An arginine on a helix of the sulfur reduction protein DsrE, from Thermoplasmatales, marks this site, and the starting antibody Fv gathers heavy-chain side chains around it. The structures are computed, and each change in binding is a prediction model's assessment of the interface, not a measurement.

Target: MKVVIQVSEKEKIPMGNIVGTHIAVLKDVETVEVVFLESAIIATTHEDMIKPLLEDKKIIVMACRTSMEMNNIKETDLVKGVSATPMGGFIEIVRRQQEGWYYIHV

Starting Fv: VH: EVQLVESGGGLVQPGGSLRLSCAASGFNVGLYEMHWVRQAPGKGLEWVGALYGIDKAYYNSNLKSRFTISRDTSKNTVYLQMNSLRAEDTAVYYCARINTDLPGNSLGYWGQGTLVTVSS VL: DIQMTQSPSSLSASVGDRVTITCRASESISHLLSWYQQKPGKAPKLLIYNADYLESGVPSRFSGSGSGTDFTLTISSLQPEDFATYYCKQSGDYVWTFGQGTKVEIK

In silico complex, binder last:
Amino acid sequence: MKVVIQVSEKEKIPMGNIVGTHIAVLKDVETVEVVFLESAIIATTHEDMIKPLLEDKKIIVMACRTSMEMNNIKETDLVKGVSATPMGGFIEIVRRQQEGWYYIHV
Amino acid sequence: EVQLVESGGGLVQPGGSLRLSCAASGFNVGLYEMHWVRQAPGKGLEWVGALYGIDKAYYNSNLKSRFTISRDTSKNTVYLQMNSLRAEDTAVYYCARINTDLPGNSLGYWGQGTLVTVSS
Amino acid sequence: DIQMTQSPSSLSASVGDRVTITCRASESISHLLSWYQQKPGKAPKLLIYNADYLESGVPSRFSGSGSGTDFTLTISSLQPEDFATYYCKQSGDYVWTFGQGTKVEIK
């Protein structure tokens, strides 16, 4: 089972870490992807805000490319282990659901 | 299964034009970043460009004026239009897709390549 | 465009040797570097992504290191199947560039 988690609000960053890590503990979960968008994009440049996600090998951390552009965040500003979405963050979420991933909005 | 198959290569005269095709299966080309990479005989890899969205593309600055990348989602196909061809454009042209399961924007899926020869 | 300078351009080595290949970027690309292996007549194959993360199915004798501008690919004990050409590639900007390649040959 694979799960994609949307975190769009800055105040939801702590819950995004909790939900991501707790779902990753489940034995039937193969991969968890956490996508930070909108005001939550600041998490992707501050390691201390997302360290639990970065330390779990089941977890992929993604930064919405559109939100990065709107906030003048370059790919080289991202914390190591975070990737920019290939296109936009909502397109990323649609793509994962088309691949059969489960969706959670935090 | 992801597959990429390039076609449209061949012999072309200097100054001519050629359009390469990359037929994709196993995914929707409209939802993925698609790249072209070329390799002249006996030489290294050279990035040609990438298509990020419907109308957003970036190119190797030396090729930008002559090469255009596009896609037709109804045919699940990506194109490389090459104009004003020169002898130095002789190469195998690869179509590639990013690996979306890995951080760091890596090219995980490659076609077999198609040869373009620019010669009088 | 960000220039990638790869060295050496070629090297000769024996089975069992430790091989080191370097790439230098003209400006900081943070950790956004990948390494590819290519054998004659074949498309490139991804080995290392994000500077030091090993792709699935790649033998553990391969490792990557570095950040910023200086990066290294290491093969700890060269095997017969490792004779190939190796390329680094930066993705620190929308315009990507490969290093010139390093051909690893039998001594």
């Amino acid at each position: 089972m694979k799960v994609v988690i949307q975190v769009s609000e800055k105040e939801k960053i702590p819950m995004g870490n909790i939900v991501g890590t707790h779902i990753a503990v489940l034995k039937d979960v193969e991969t968890v992807e956490v996508v930070f968008l909108e005001s939550a994009i600041i998490a992707t440049t501050h390691e201390d805000m997302i360290k639990p996600l970065l330390e779990d090998k089941k977890i992929i951390v993604m930064a919405c490319r559109t939100s990065m552009e709107m906030n003048n965040i370059k790919e080289t500003d991202l914390v190591k282990g975070v990737s920019a979405t290939p296109m936009g963050g909502f397109i990323e979420i649609v793509r994962r659901q088309q691949e059969g991933w489960y969706y959670i909005h935090v | 299964e992801v597959q990429l198959v390039e076609s449209g290569g061949g012999l072309v005269q200097p100054g001519g034009s050629l359009r390469l095709s990359c037929a994709a299966s196993g995914f929707n080309v409209g939802l993925y970043e698609m790249h072209w990479v070329r390799q002249a005989p006996g030489k290294g890899l050279e990035w040609v460009g990438a298509l990020y969205g419907i109308d957003k593309a970036y190119y190797n600055s030396n090729l930008k004026s002559r090469f255009t990348i596009s896609r037709d989602t109804s045919k699940n196909t990506v194109y490389l239009q090459m104009n004003s061809l020169r002898a130095e454009d002789t190469a195998v042209y690869y179509c590639a897709r990013i690996n979306t399961d890995l951080p760091g924007n890596s090219l995980g899926y490659w076609g077999q390549g198609t040869l373009v020869t620019v010669s009088s | 465009d960000i220039q990638m300078t790869q060295s050496p351009s070629s090297l000769s080595a024996s089975v069992g040797d430790r091989v080191t290949i370097t790439c230098r970027a003209s400006e900081s690309i943070s950790h956004l570097l990948s390494w590819y292996q290519q054998k004659p007549g074949k498309a490139p194959k991804l080995l290392i992504y994000n500077a030091d993360y090993l792709e699935s199915g790649v033998p553990s004798r391969f490792s990557g290191s570095g950040s910023g501008t200086d990066f290294t690919l290491t093969i700890s004990s060269l095997q017969p199947e490792d004779f190939a050409t190796y390329y680094c590639k930066q993705s620190g900007d929308y315009v990507w560039t490969f290093g010139q390649g390093t051909k690893v040959e039998i001594k």

Binder residues carry H: (heavy) or L: (light), target residues have no prefix, and numbering is sequential along each chain. The arginine is Arg95. Each round edits the parent, the best design so far.

## Round 1: both chains

H:p.Tyr32Ser, H:p.Gly53Ala, H:p.Asn105Ser and L:p.Leu32Ala make the Fv far less likely to bind, by the model. In the parent, H:Tyr32 lies against Arg95 and hydrogen-bonds to Glu99, H:Asn105 hydrogen-bonds to Glu75, and L:Leu32 covers Glu75 and Thr76. Shortening them together plausibly removes too much support, but the variant cannot be placed reliably.

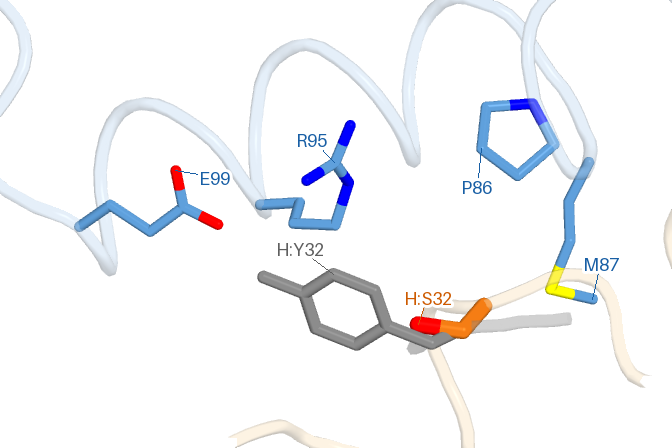
H:p.Tyr32Ser near Arg95 and Glu99, with the old side chain gray, the new one orange and target residues blue. Each close-up shows one of several predicted models, with close polar atoms joined by dashes; only those that persist from model to model count as bonds in the text.

## Round 2: CDR-H2

With H:p.Tyr52Leu, the Fv is about as likely to bind, by the model. The tyrosine only grazes Arg65 and Pro86, and leucine does likewise while brushing Met87, so the ring seems to contribute little. The parent stays.

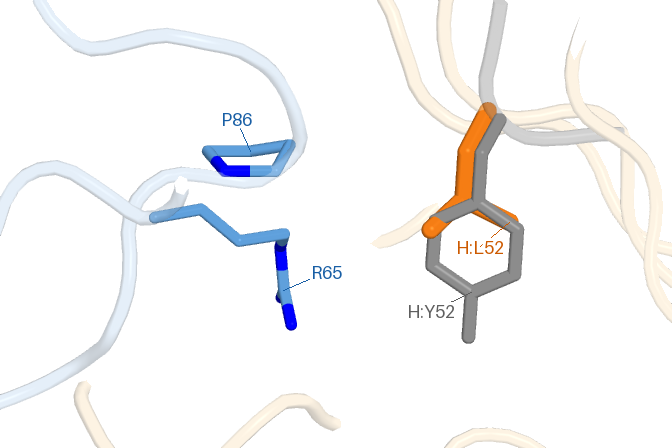
H:p.Tyr52Leu beside Arg65 and Pro86.

## Round 3: CDR-H3

H:p.Pro103Ser with H:p.Gly104Leu leaves the design far less likely to bind, by the model. The parent's proline rests on Gly81, and the glycine backbone hydrogen-bonds to Ser83. No dependable pose emerges, perhaps because the loop needs proline's nonpolar surface, glycine's compactness, or both.

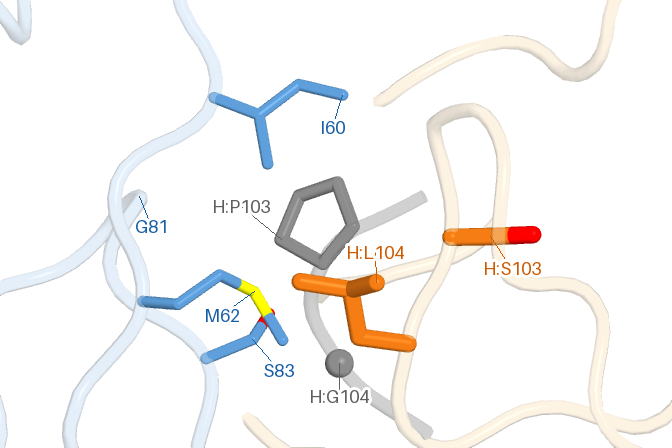
H:p.Pro103Ser and H:p.Gly104Leu near Gly81 and Ser83, with the variant laid onto the parent's pose.

## Round 4: both chains

The model rates H:p.Tyr32Gly, H:p.Gly53Pro, L:p.Tyr53Gln and L:p.Gly92Ala together as far less likely to bind. Only H:Tyr32 has substantial contacts to lose, though replacing glycines can strain a backbone. With the pose uncertain, the cause stays open.

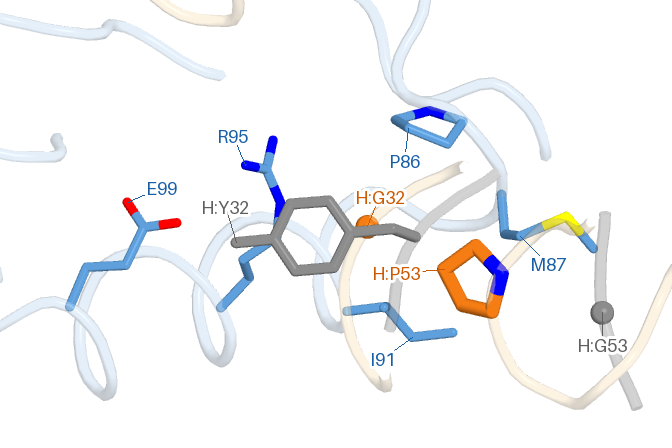
H:p.Tyr32Gly and H:p.Gly53Pro near Met87, Arg95 and Glu99.

## Round 5: CDR-H3 and CDR-L2

After H:p.Asn105Tyr and L:p.Asn50Tyr, the Fv is far less likely to bind, by the model. H:Asn105 had bonded to Glu75, while L:Asn50 skimmed Lys80 and Gly81. The large rings may crowd this target loop, although no trustworthy pose confirms that.

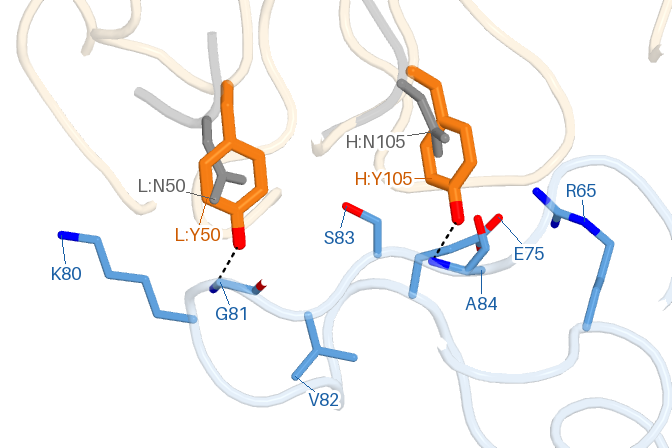
H:p.Asn105Tyr and L:p.Asn50Tyr near Glu75, Lys80 and Gly81.

## Round 6: CDR-H3 and the light chain

Combining H:p.Pro103Tyr, H:p.Gly104Thr, L:p.Ser30Asn and L:p.Tyr94Gln gives a variant the model finds far less likely to bind. The original residues meet Gly81, Ser83, Thr76, and Arg65 with Glu69, respectively. So wide a disturbance, with no convincing pose afterward, singles out no edit.

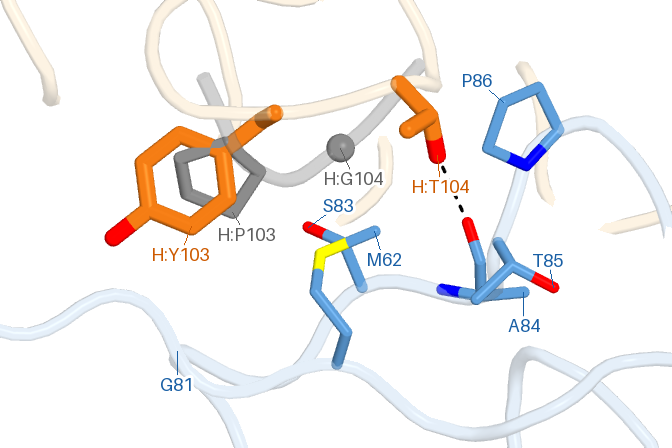
H:p.Pro103Tyr and H:p.Gly104Thr near Gly81 and Ser83.

## Round 7: CDR-H1 and CDR-L1

H:p.Glu33Asp and L:p.Ser28Thr leave the modelled likelihood of binding essentially unchanged. Aspartate settles against Pro86, which glutamate only skirted, and L:Thr28 stays as marginal to Thr76 as the serine was. The starting design remains the parent.

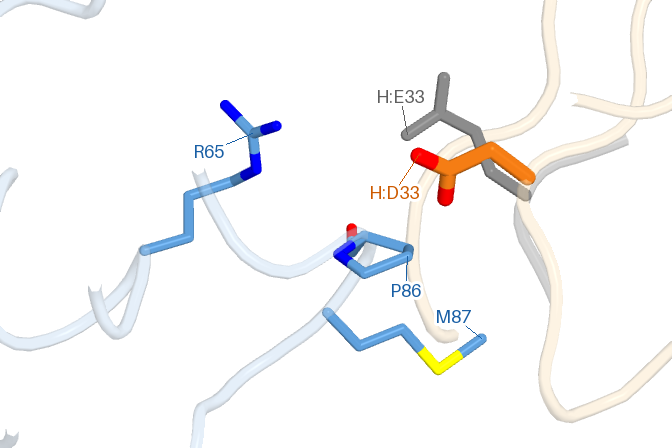
H:p.Glu33Asp beside Arg65 and Pro86.

## Round 8: both chains

With H:p.Tyr32Asp, H:p.Leu102Gln, H:p.Pro103Val and L:p.Ser91Asn, the Fv is more likely to bind, by the model. H:Val103 contacts Ser83 as well as Gly81, and H:Glu33 now leans on Pro86. H:Asp32 gives up the tyrosine's contacts and merely brushes Met87 and Arg95, while H:Gln102 and L:Asn91 remain peripheral.

Valine's broader packing may help, and the new acid may offset H:Arg97, now close to the like-charged Arg95, but neither is tested alone. All four edits carry forward.

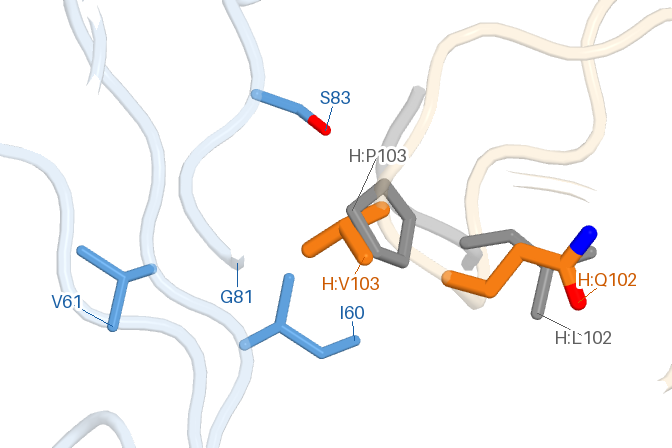
H:p.Pro103Val and H:p.Leu102Gln near Ile60, Gly81 and Ser83.

## Round 9: CDR-H2 and CDR-L3

Adding H:p.Ile54Pro and L:p.Tyr94Lys makes the design more likely to bind, by the model. The tyrosine lay against Arg65 and hydrogen-bonded to Glu69; lysine instead forms a salt bridge with Glu75, despite the positive Arg65 nearby. Charge pairing is a plausible reason, though proline, which grazes Met87 as isoleucine did, could help by stiffening its loop. Both join the parent.

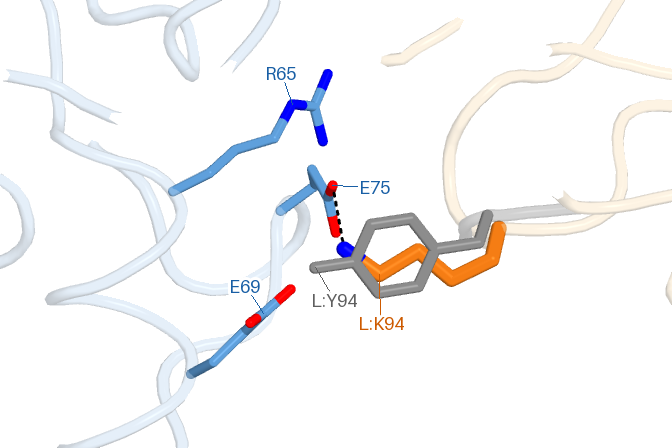
L:p.Tyr94Lys among Arg65, Glu69 and Glu75.

## Round 10: CDR-H1

By the model, H:p.Glu33Gln yields an Fv more likely to bind. The glutamate had by now paired with Arg65. Glutamine surrenders that salt bridge, keeps its packing on Pro86 and hydrogen-bonds to that residue's backbone, while H:Asp32 gains a salt bridge with Arg95. An amide can donate to a backbone carbonyl, which neither glutamate nor aspartate normally can, and that probably suits this spot. The edit is kept.

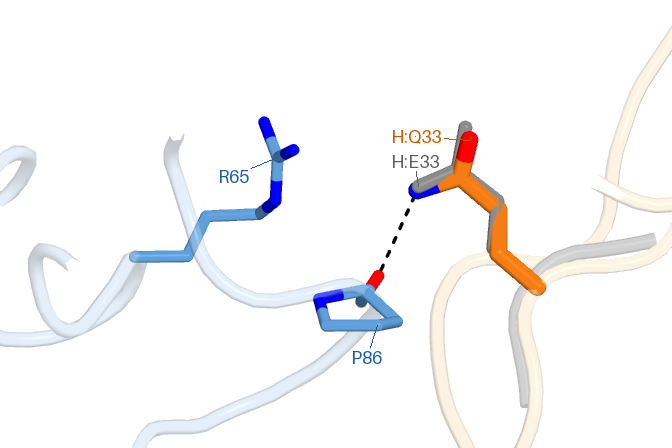
H:p.Glu33Gln beside Arg65 and Pro86.

## Round 11: CDR-H3

H:p.Gly104Asn alone makes the Fv far less likely to bind, by the model. The backbone bond to Ser83 passes to H:Val103, which leaves its packing on Gly81 and Ser83 for Met62, and H:Asp101 loses its salt bridge with Arg96. A side chain here apparently displaces the loop, which would also fit the leucine and threonine variants.

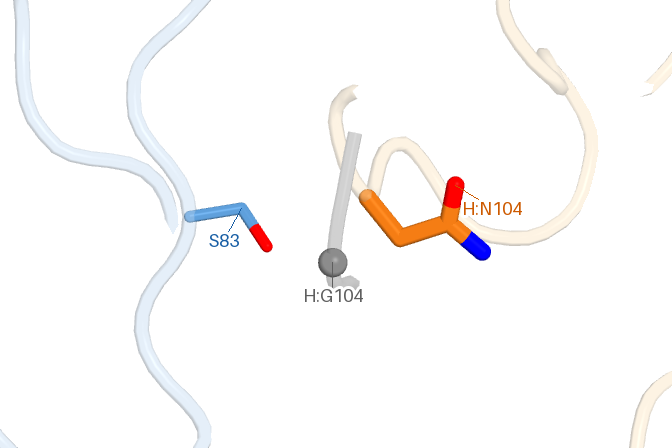
H:p.Gly104Asn beside Ser83.

## Round 12: CDR-H3 and the light chain

The set H:p.Asp101Glu, H:p.Asn105Asp, L:p.Ser30Gly and L:p.Asn50Leu is far less likely to bind, by the model. H:Glu101 keeps Arg96 and reaches Lys2, but approaches Glu99. H:Asp105 trades the parent's hydrogen bond, now to the Ala84 backbone, for bonds with Arg65 and Ser83, and sits near Glu75. L:Gly30 lets go of Thr76, while L:Leu50 stays marginal. Repulsion and lost packing may outweigh the new salt bridges.

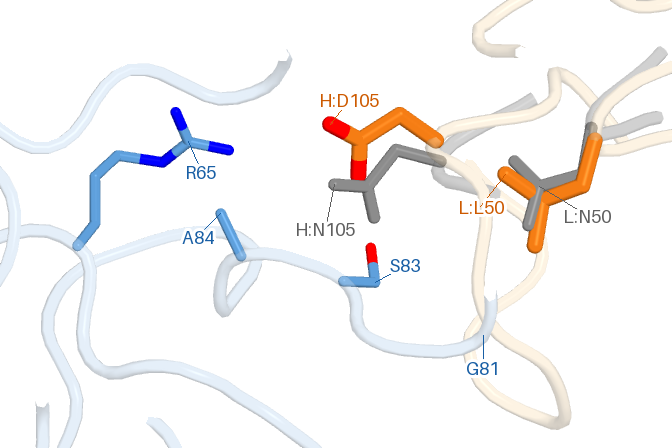
H:p.Asn105Asp and L:p.Asn50Leu near Arg65, Gly81, Ser83 and Ala84.

## Round 13: CDR-L1

With L:p.Leu32Gly, the model judges the design less likely to bind. Glycine cannot replace leucine's packing on Glu75 and Thr76, and L:Tyr53 loses the contact it has acquired with Lys80. Leucine's bulk seems to seat the light chain against this helix.

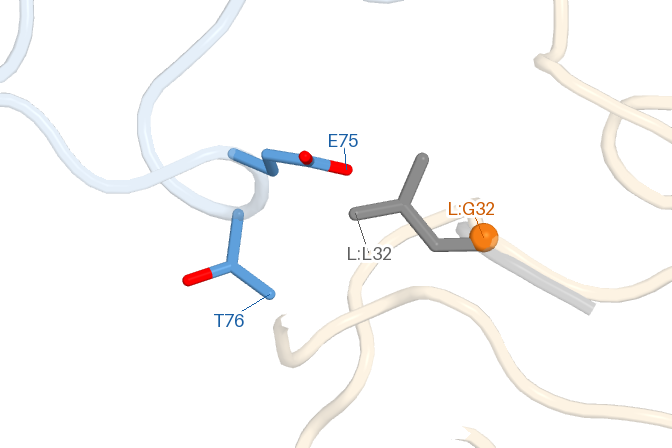
L:p.Leu32Gly beside Glu75 and Thr76.

## Round 14: CDR-H3 and CDR-L2

H:p.Asn105Pro plus L:p.Tyr53Asn is less likely to bind, by the model. Proline, with no hydrogen-bond donor, loses Ala84 and only skims Glu75. L:Asn53 falls away from Lys80, and H:Val103 slips off Ser83. Either edit could be loosening the hold on this target loop.

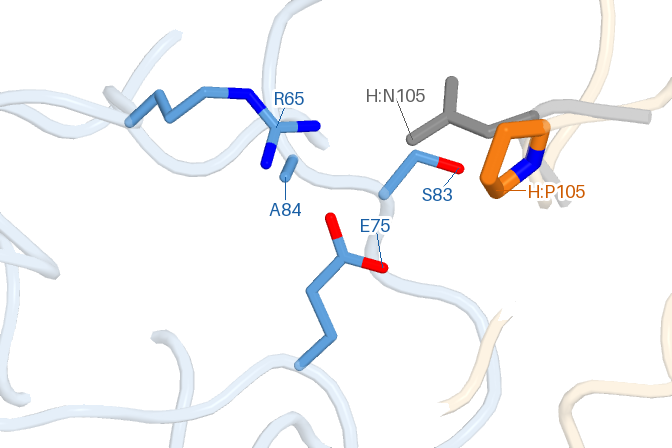
H:p.Asn105Pro near Glu75, Ser83 and Ala84.

## Round 15: both chains

Together, H:p.Asn28Tyr, H:p.Gly53Asn, H:p.Val103Leu and L:p.Asn50Gln leave the Fv far less likely to bind, by the model. H:Tyr28 touches Gln98 without asparagine's hydrogen bond, H:Leu103 keeps Gly81 but not Ser83, and H:Asn53 still just brushes Met87. H:Lys56 loses Glu69, and H:Asp32 nears the like-charged Glu99. Gains, including bonds from L:Gln50 to the Gly81 and Val82 backbone and an H:Arg97–Glu99 salt bridge, apparently fail to compensate.

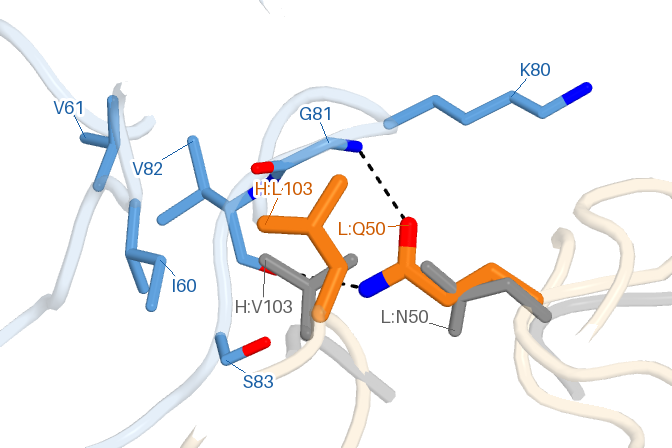
H:p.Val103Leu and L:p.Asn50Gln near Gly81, Val82 and Ser83.

## The resulting design

The best design is that of round 10, carrying the edits of rounds 8, 9 and 10. By the model, it is far more likely to bind than the start, and its interface is confidently predicted.

Final Fv: VH: EVQLVESGGGLVQPGGSLRLSCAASGFNVGLDQMHWVRQAPGKGLEWVGALYGPDKAYYNSNLKSRFTISRDTSKNTVYLQMNSLRAEDTAVYYCARINTDQVGNSLGYWGQGTLVTVSS VL: DIQMTQSPSSLSASVGDRVTITCRASESISHLLSWYQQKPGKAPKLLIYNADYLESGVPSRFSGSGSGTDFTLTISSLQPEDFATYYCKQNGDKVWTFGQGTKVEIK

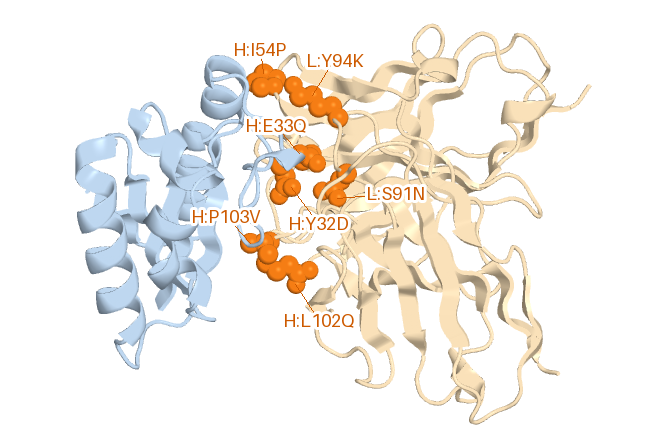
The final complex, with the target pale blue, the binder pale orange and side chains that differ from the start as orange spheres.

## What this target wants

The predictions favor acids at H:32 and H:101 facing Arg95 and Arg96, with H:Leu31 and H:Thr100 packed against Arg95. They favor lysines at H:56 and L:94, both paired with Glu69 in the final model, and leucine at L:32 over Glu75 and Thr76. L:His31, L:Asp52 and L:Tyr53 surround Lys80.

The loop from Gly81 to Pro86 appears to want a close fit and backbone hydrogen bonds: valine at H:103, glycine at H:104, and neutral amides at H:105 and H:33. Single edits support H:Gln33, H:Gly104 and L:Leu32; the rest is inferred from contacts and combined edits.

The predictions argue against adding a side chain at H:104 or stripping the one at L:32. Less certainly, they discourage replacing H:Asn105 or chasing salt bridges that bring an acid close to the target's own glutamates.